A minibinder for a Bradyrhizobium response regulatory domain

Our target is a response regulatory domain-containing protein from Bradyrhizobium: MTPALSNGTSWPAYVLIVEDDPIIAIDFEDRLLGFGVTGVRSVGSVTQALDAIAKRAPDFALLDVELIRETSFAVAERLLALKIPFVFVTGYGAEERIPPEFSGQPRLQKPCSSDALEAALKARPLD

Our starting design is a 66-residue minibinder: SLEERRRRRRQSLMPRIRRFLERIYATQEELERGGLRSPADRELYAALTEYAERLRAILARYERRQ

Modelled complex:
């Protein structure tokens, strides 16, 4: 069976969004589905993200750095240990302090264009 | 039904989406008053424009009628 949205590009089958604002999460979900991603889940906390990863490891993740009263770095640690690619999402005008162990991870500023989000998906490691 | 519960939950977010849109517009007004001189400010303005369009589409989807 040939995927209808494949232009020779392999989209991740399942993307996890870690974002505590449901409006931002819904927008990311709609964009990802529009690109051709078939499975999308959003969660709003580190605990929920770690539970979701344990139940079904994603193929790619979007991690908002700042969540309500916590950061997503514990999720980033888990994803690195599992060799799951991800991108950090940061607020406009803020240079988020990302620990050195994550300095090699790509970053997106929010709000971001659909082109920037699509580019982040295309740039992910495929190994 | 499960679909109906999901619709009602999303409809409950419509007032929050409207307030978020007002904040987007206020931010764009502030950027305009600053003259949009830096490339970063112009990129933010464009991204906010796209975001506002997407949020308005969500509102239209969940607001059946006028």
């Amino acid at each position: 069976m040939t995927p209808a949205l494949s232009n020779g590009t392999s989209w991740p089958a399942y993307v996890l969004i870690v974002e505590d604002d449901p409006i931002i999460a819904i927008d990311f979900e709609d964009r990802l589905l529009g690109f051709g991603v078939t499975g999308v889940r959003s969660v709003g906390s580190v605990t929920q993200a770690l539970d979701a990863i344990a139940k079904r490891a994603p193929d790619f993740a979007l991690l908002d750095v700042e969540l309500i009263r916590e950061t997503s770095f514990a999720v980033a640690e888990r994803l690195l240990a599992l060799k799951i690619p991800f991108v950090f999402v940061t607020g406009y005008g803020a240079e988020e302090r990302i620990p050195p162990e994550f300095s090699g991870q790509p970053r997106l500023q929010k709000p971001c264009s659909s082109d920037a989000l699509e580019a982040a998906l295309k740039a992910r490691p495929l190994d | 039904s499960l679909e109906e519960r999901r619709r009602r939950r999303r409809q409950s977010l419509m007032p929050r989406i409207r307030r978020f849109l007002e904040r987007i517009y206020a931010t764009q007004e502030e950027l305009e008053r600053g003259g949009l001189r830096s490339p970063a400010d112009r990129e933010l303005y464009a991204a906010l424009t796209e975001y506002a369009e997407r949020l308005r589409a969500i509102l239209a989807r969940y607001e059946r009628r006028q």

Let's look at the site. On the target's helical surface, nonpolar P22, I23, I24 and I26 lie beside charged D27, E29 and R31. Nearby are Y92 and P111 to S113, in loops, and then S114. The binder's first helix covers the nonpolar patch and reaches target E29, while its second runs from target Y92, across P111, to D27 and R31. All structures here are modelled, and every binding outcome is a prediction drawn from them rather than a measurement.

1. The predicted effect of Y51E is that binding gets much weaker. Binder Y51, on the second helix, rests against target D27 and P111, and the mutant cannot be placed reliably on the target. Glutamate presumably gives up the ring's packing while bringing a negative charge close to D27. The starting design remains the running best.

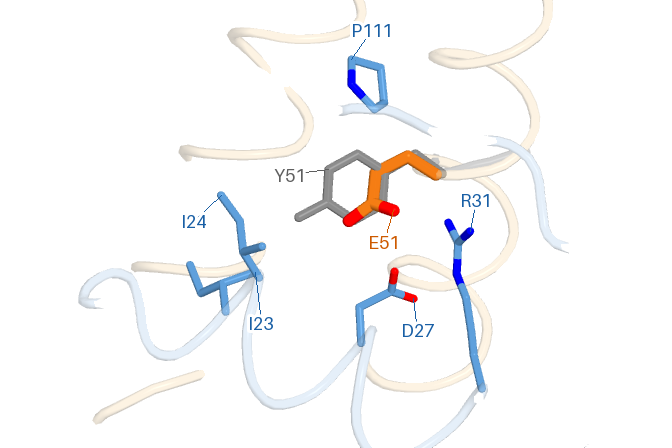
Y51E is laid onto the earlier pose, with the old side chain gray, the new one orange, and target I23, I24, D27, R31 and P111 blue. Only one of the repeated predictions is pictured each time, with dashes for its possible hydrogen bonds; a bond that most other predictions lack is treated as absent in the text.

2. A40L likely makes a poorer binder than the running best. Binder A40, on the second helix, only grazes target Y92, and the leucine version has no dependable pose. There may be little room for bulk here, though so faint a contact hardly explains the loss. We keep alanine.

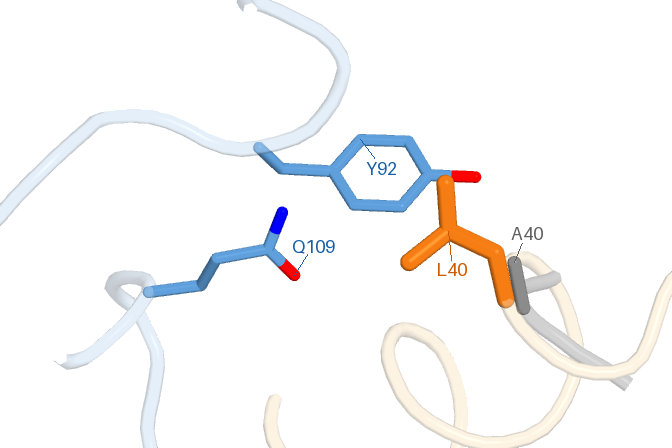
A40L is overlaid on the earlier pose beside target Y92 and Q109.

3. Next we assess E50H+I58V, whose predicted binding is weaker than that of the running best. On the second helix, binder E50 lies against target S113 and hydrogen bonds to S114, including its backbone, while binder I58 brushes target I26 and D30. The mutant's placement is uncertain. Disrupted hydrogen bonding is a plausible cause, but we cannot separate the swaps, and neither is kept.

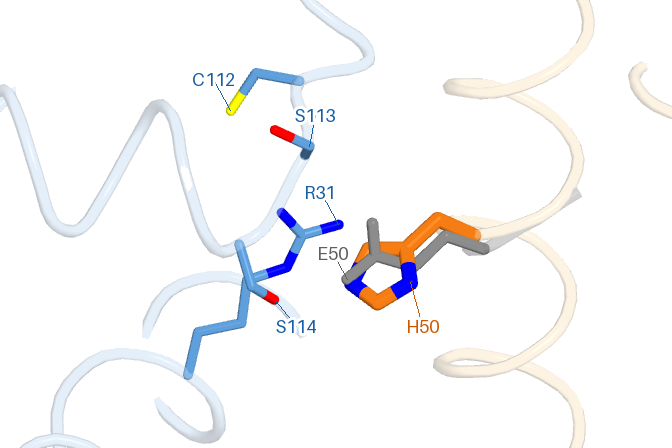
E50H is set on the earlier pose near target R31, C112, S113 and S114.

4. Checked in silico, R10L looks like a wash. Binder R10, on the first helix, forms a salt bridge with target E29. Leucine leans on target I26 instead, and binder R6 takes up the bridge to E29. That handover may explain the even result. The running best keeps R10.

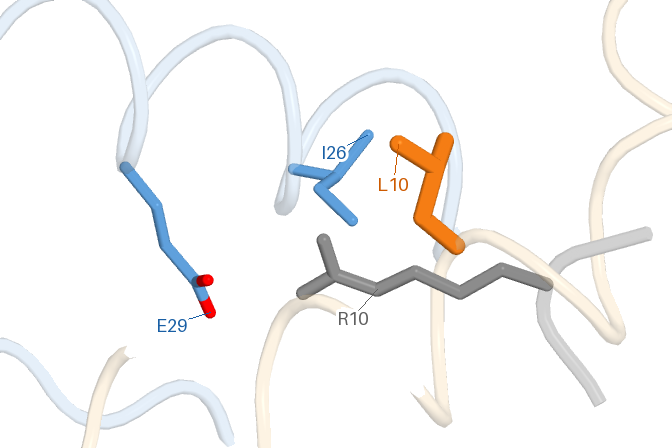
R10L is shown with target I26 and E29.

5. For the E50Y mutant, binding probably deteriorates. Here binder E50 changes alone, and no trustworthy pose emerges. A carboxylate is well suited to accepting hydrogen bonds from target S114, and a bulky, neutral tyrosine probably cannot reproduce that arrangement. Glutamate stays.

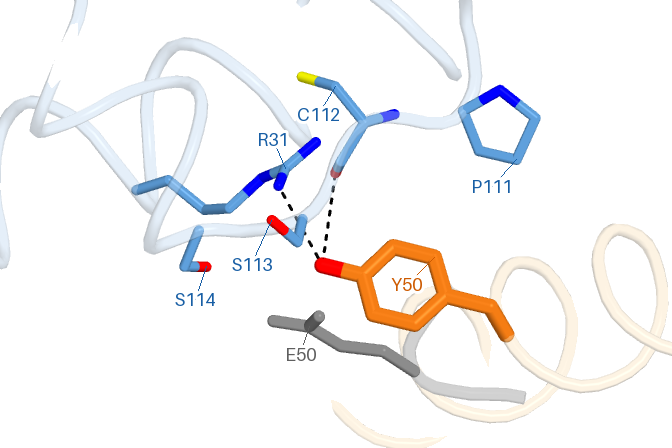
E50Y appears among target R31, P111, C112, S113 and S114.

6. The predicted effect of I17V+L44I is that binding gets weaker. Binder I17, on the first helix, touches target I23, and binder L44, on the second, sits against target Y92 and P111. The new contacts are uncertain. Both swaps preserve nonpolar character, so the trouble may be reach or shape at either position. We carry neither forward.

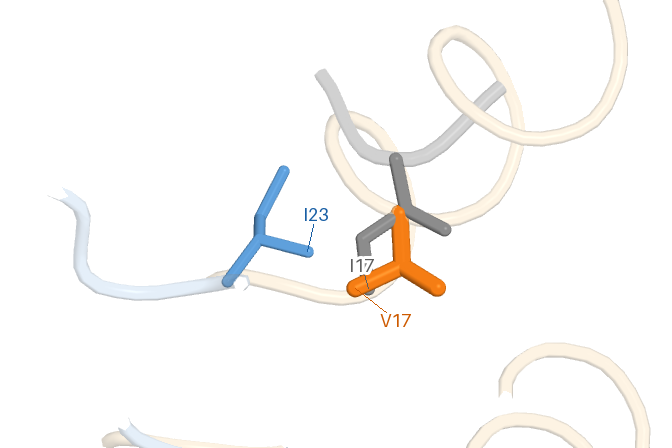
I17V is shown next to target I23.

7. With R54H, the binder is likely on par with the running best. Binder R54, on the second helix, makes a salt bridge with target D27 but also lies against the like-charged target R31. Histidine keeps only the R31 contact, and the backbone of binder A40 gains a hydrogen bond to target Y92. Losing an attraction and a repulsion together may roughly cancel. We stay with arginine.

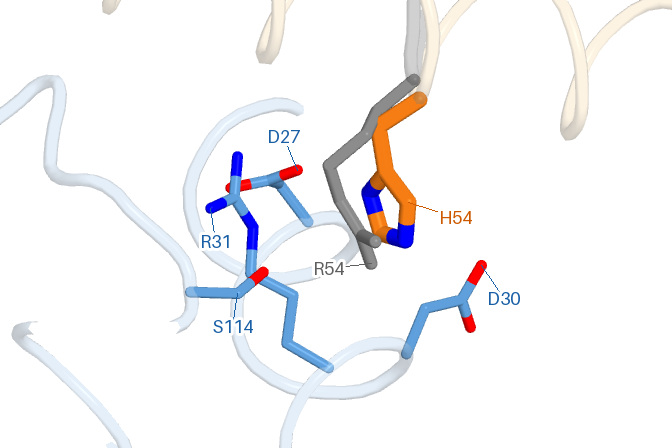
R54H is drawn with target D27, D30, R31 and S114.

8. Now we assess L44I alone, and its computed binding is weaker than that of the running best. We have no reliable pose, but isoleucine branches closer to the backbone and may fit target Y92 and P111 less well than leucine. This swap could account for the loss in mutant 6, leaving the effect of I17V unresolved. Binder L44 stays.

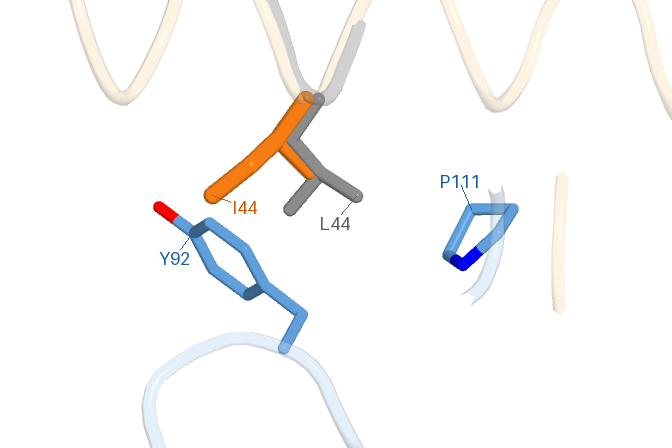
L44I is placed on the earlier pose beside target Y92 and P111.

9. Checked in silico, Y51Q+R54D looks like a major downgrade. Binder Y51 and R54 both contact target D27, and the mutant finds no convincing position. Removing the ring while turning D27's salt bridge partner into another acid could cost both packing and attraction, though each swap's share is unknown. Both are dropped.

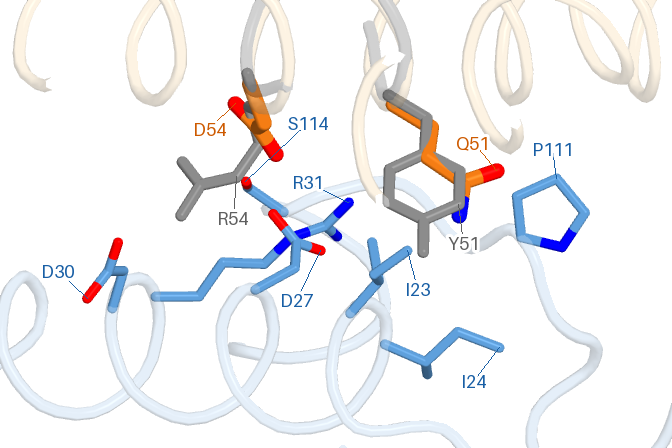
Y51Q+R54D is laid onto the earlier pose among target I23, I24, D27, D30, R31, P111 and S114.

10. For D41L+Y51R, binding probably deteriorates. Binder D41, on the second helix, hydrogen bonds to target Y92, which a leucine side chain cannot do. Arginine at binder position 51 could in principle pair with target D27, but it lacks the ring that rests on target P111. With the pose unresolved, we cannot assign blame, and the running best stands.

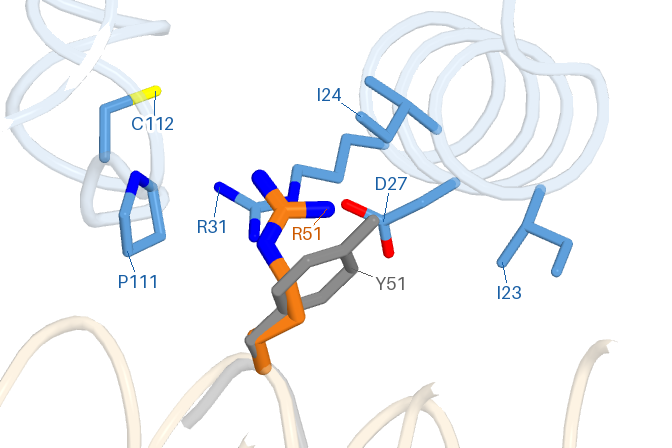
Y51R is overlaid on the earlier pose with target I23, I24, D27, R31, P111 and C112.

11. The expected effect of R16M+A47F is that binding weakens. Binder R16, on the first helix, meets target P22, and binder A47, on the second, meets target P111. The mutant's contacts cannot be read with confidence. Phenylalanine might crowd the target loop, but the methionine could also contribute. Neither is retained.

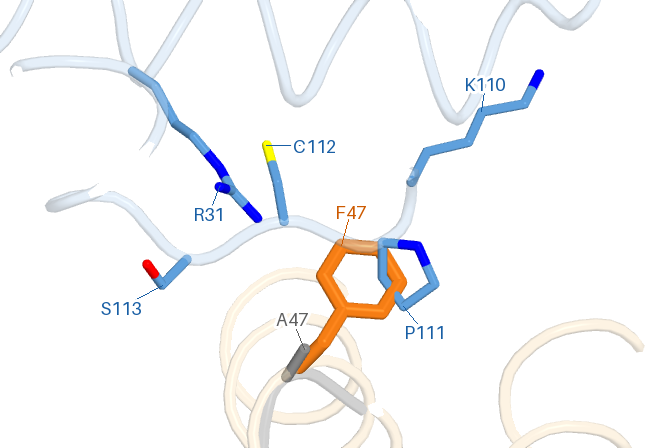
A47F is set on the earlier pose near target R31 and K110 to S113.

12. F20W likely gives a poorer binder than the running best. Binder F20, on the first helix, covers target I23 and I24. Tryptophan yields no settled pose, and its larger ring system may be too much for this patch. We leave the swap behind.

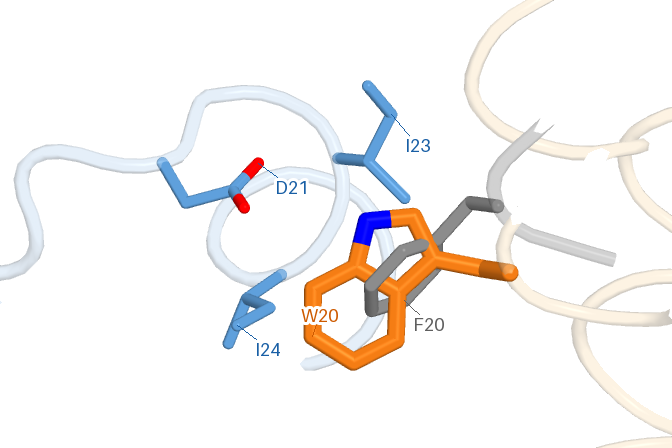
F20W is shown with target D21, I23 and I24.

13. We turn to A47V+R54F, whose predicted binding is far weaker than that of the running best. Valine adds branching where binder A47 meets target P111, and phenylalanine cannot make binder R54's salt bridge to target D27. Since R54H gives up that bridge without apparent cost, poor fit of either new side chain seems a better guess, though no firm pose supports it. We keep neither.

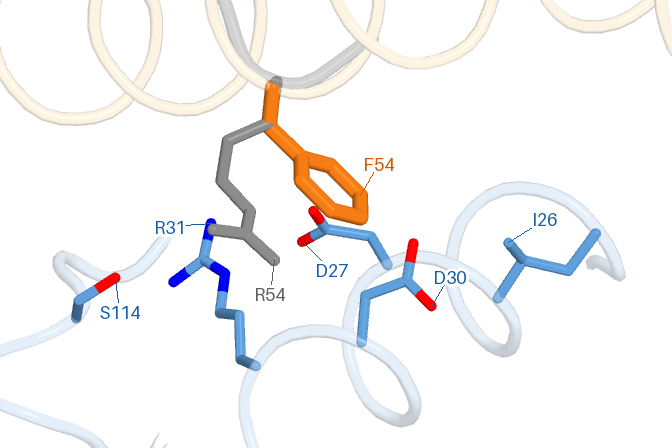
R54F is placed on the earlier pose among target I26, D27, D30, R31 and S114.

14. In silico, I17L looks like a large downgrade. Binder I17 nestles against target I23, whereas the leucine mutant cannot be positioned with confidence. These side chains are isomers, which suggests that shape matters here beyond size or greasiness. Isoleucine stays.

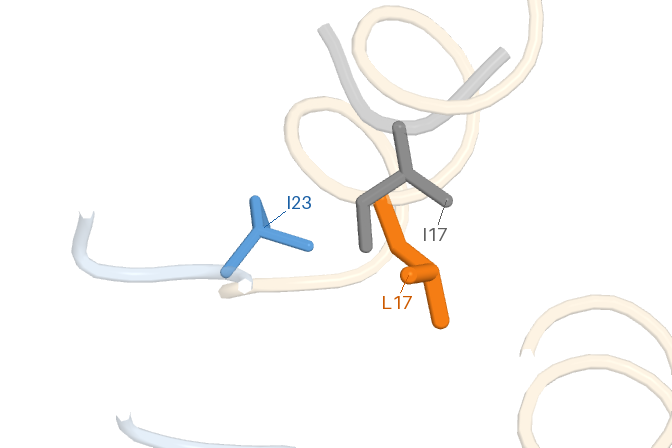
I17L appears beside target I23.

15. For the Y51D mutant, binding probably deteriorates. Again an acid replaces the ring that lies against target D27 and P111, and again the pose is uncertain. Lost packing and charge repulsion are plausible, although the contacts do not explain why aspartate fares less badly than glutamate. We keep tyrosine.

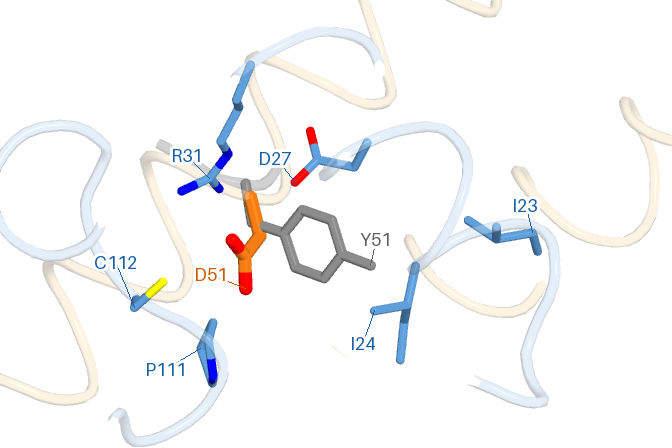
Y51D is laid onto the earlier pose with target I23, I24, D27, R31, P111 and C112.

16. The predicted effect of A47N is that binding gets much stronger. Where binder A47 simply touches target P111, asparagine keeps that contact, hydrogen bonds to the P111 backbone and reaches target C112. Binder E50 also gains a salt bridge with target R31. A compact amide seems well matched to this loop, offering its backbone a polar partner that alanine cannot. This mutant becomes the running best.

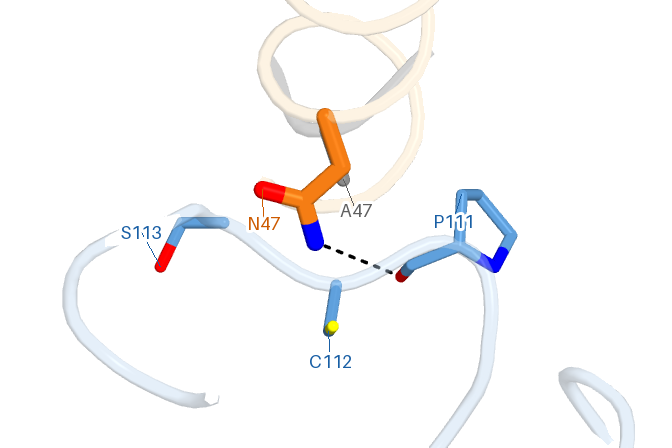
A47N is shown with target P111, C112 and S113.

17. Adding R16Q+F20L likely makes a better binder than the running best. Before the swaps, binder R16 contacts target P22 and I23, and binder F20 contacts target I23 and I24. Afterwards Q16 only skims I23, and L20 rests on I23 alone. Binder L13 and L55 also lose touch with target I23, and binder E50 loses its bridge to target R31. These losses do not explain the gain, and neither swap is tested alone. Both are carried forward.

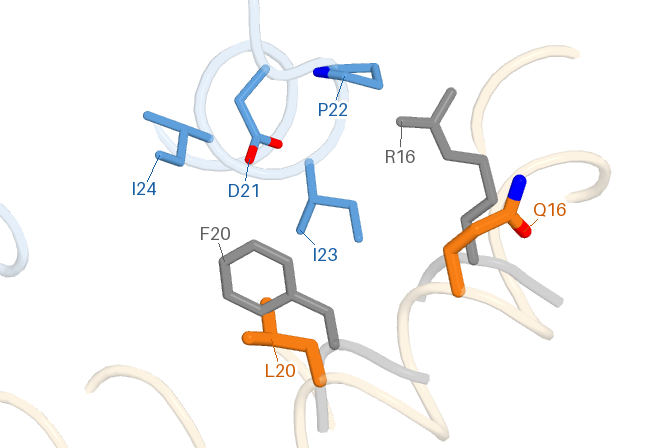
R16Q+F20L is drawn with target D21, P22, I23 and I24.

The best design overall carries R16Q+F20L+A47N and is predicted to bind far better than the start, with a confidently modelled interface: SLEERRRRRRQSLMPQIRRLLERIYATQEELERGGLRSPADRELYANLTEYAERLRAILARYERRQ

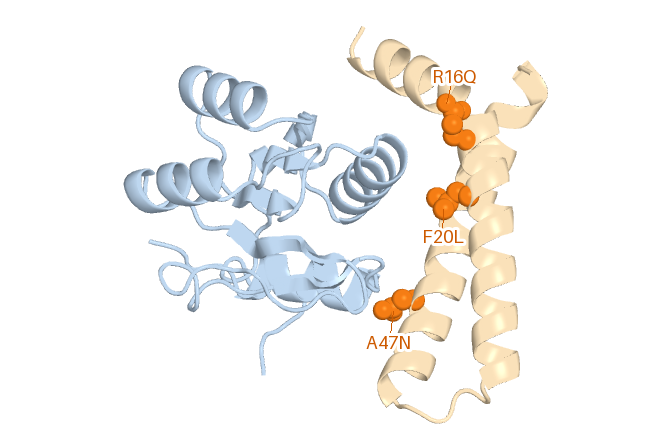
The whole final complex shows the target in pale blue and the binder in pale orange, with the side chains changed by R16Q+F20L+A47N as orange spheres.

So what does this target want? On the binder's first helix, the predictions favor nonpolar side chains, with L13 against target P22 and I26, and I17 and L20 against target I23. Position 17 appears to need isoleucine's shape, while L20 is supported only together with Q16. In the final model, binder R9 and R10 form salt bridges with target E29, R10 also pairs with target D30, and binder R6 reaches target L33 and V40, although R10 looks replaceable in the starting design.

On the second helix, the predictions favor asparagine at 47 for the backbone of target P111, leucine at 44 against target Y92 and P111, glutamate at 50 for target S114, and tyrosine at 51 against target D27 and P111. Binder D41 and L48 add contacts to target Y92 and P111 respectively, and position 54 accepts arginine or histidine.

The predictions disfavor acids at binder position 51, added bulk such as tryptophan at 20, leucine at 40 or tyrosine at 50, and exchanging leucine and isoleucine at 17 or 44. Against this surface, even a conservative swap can be costly in the model.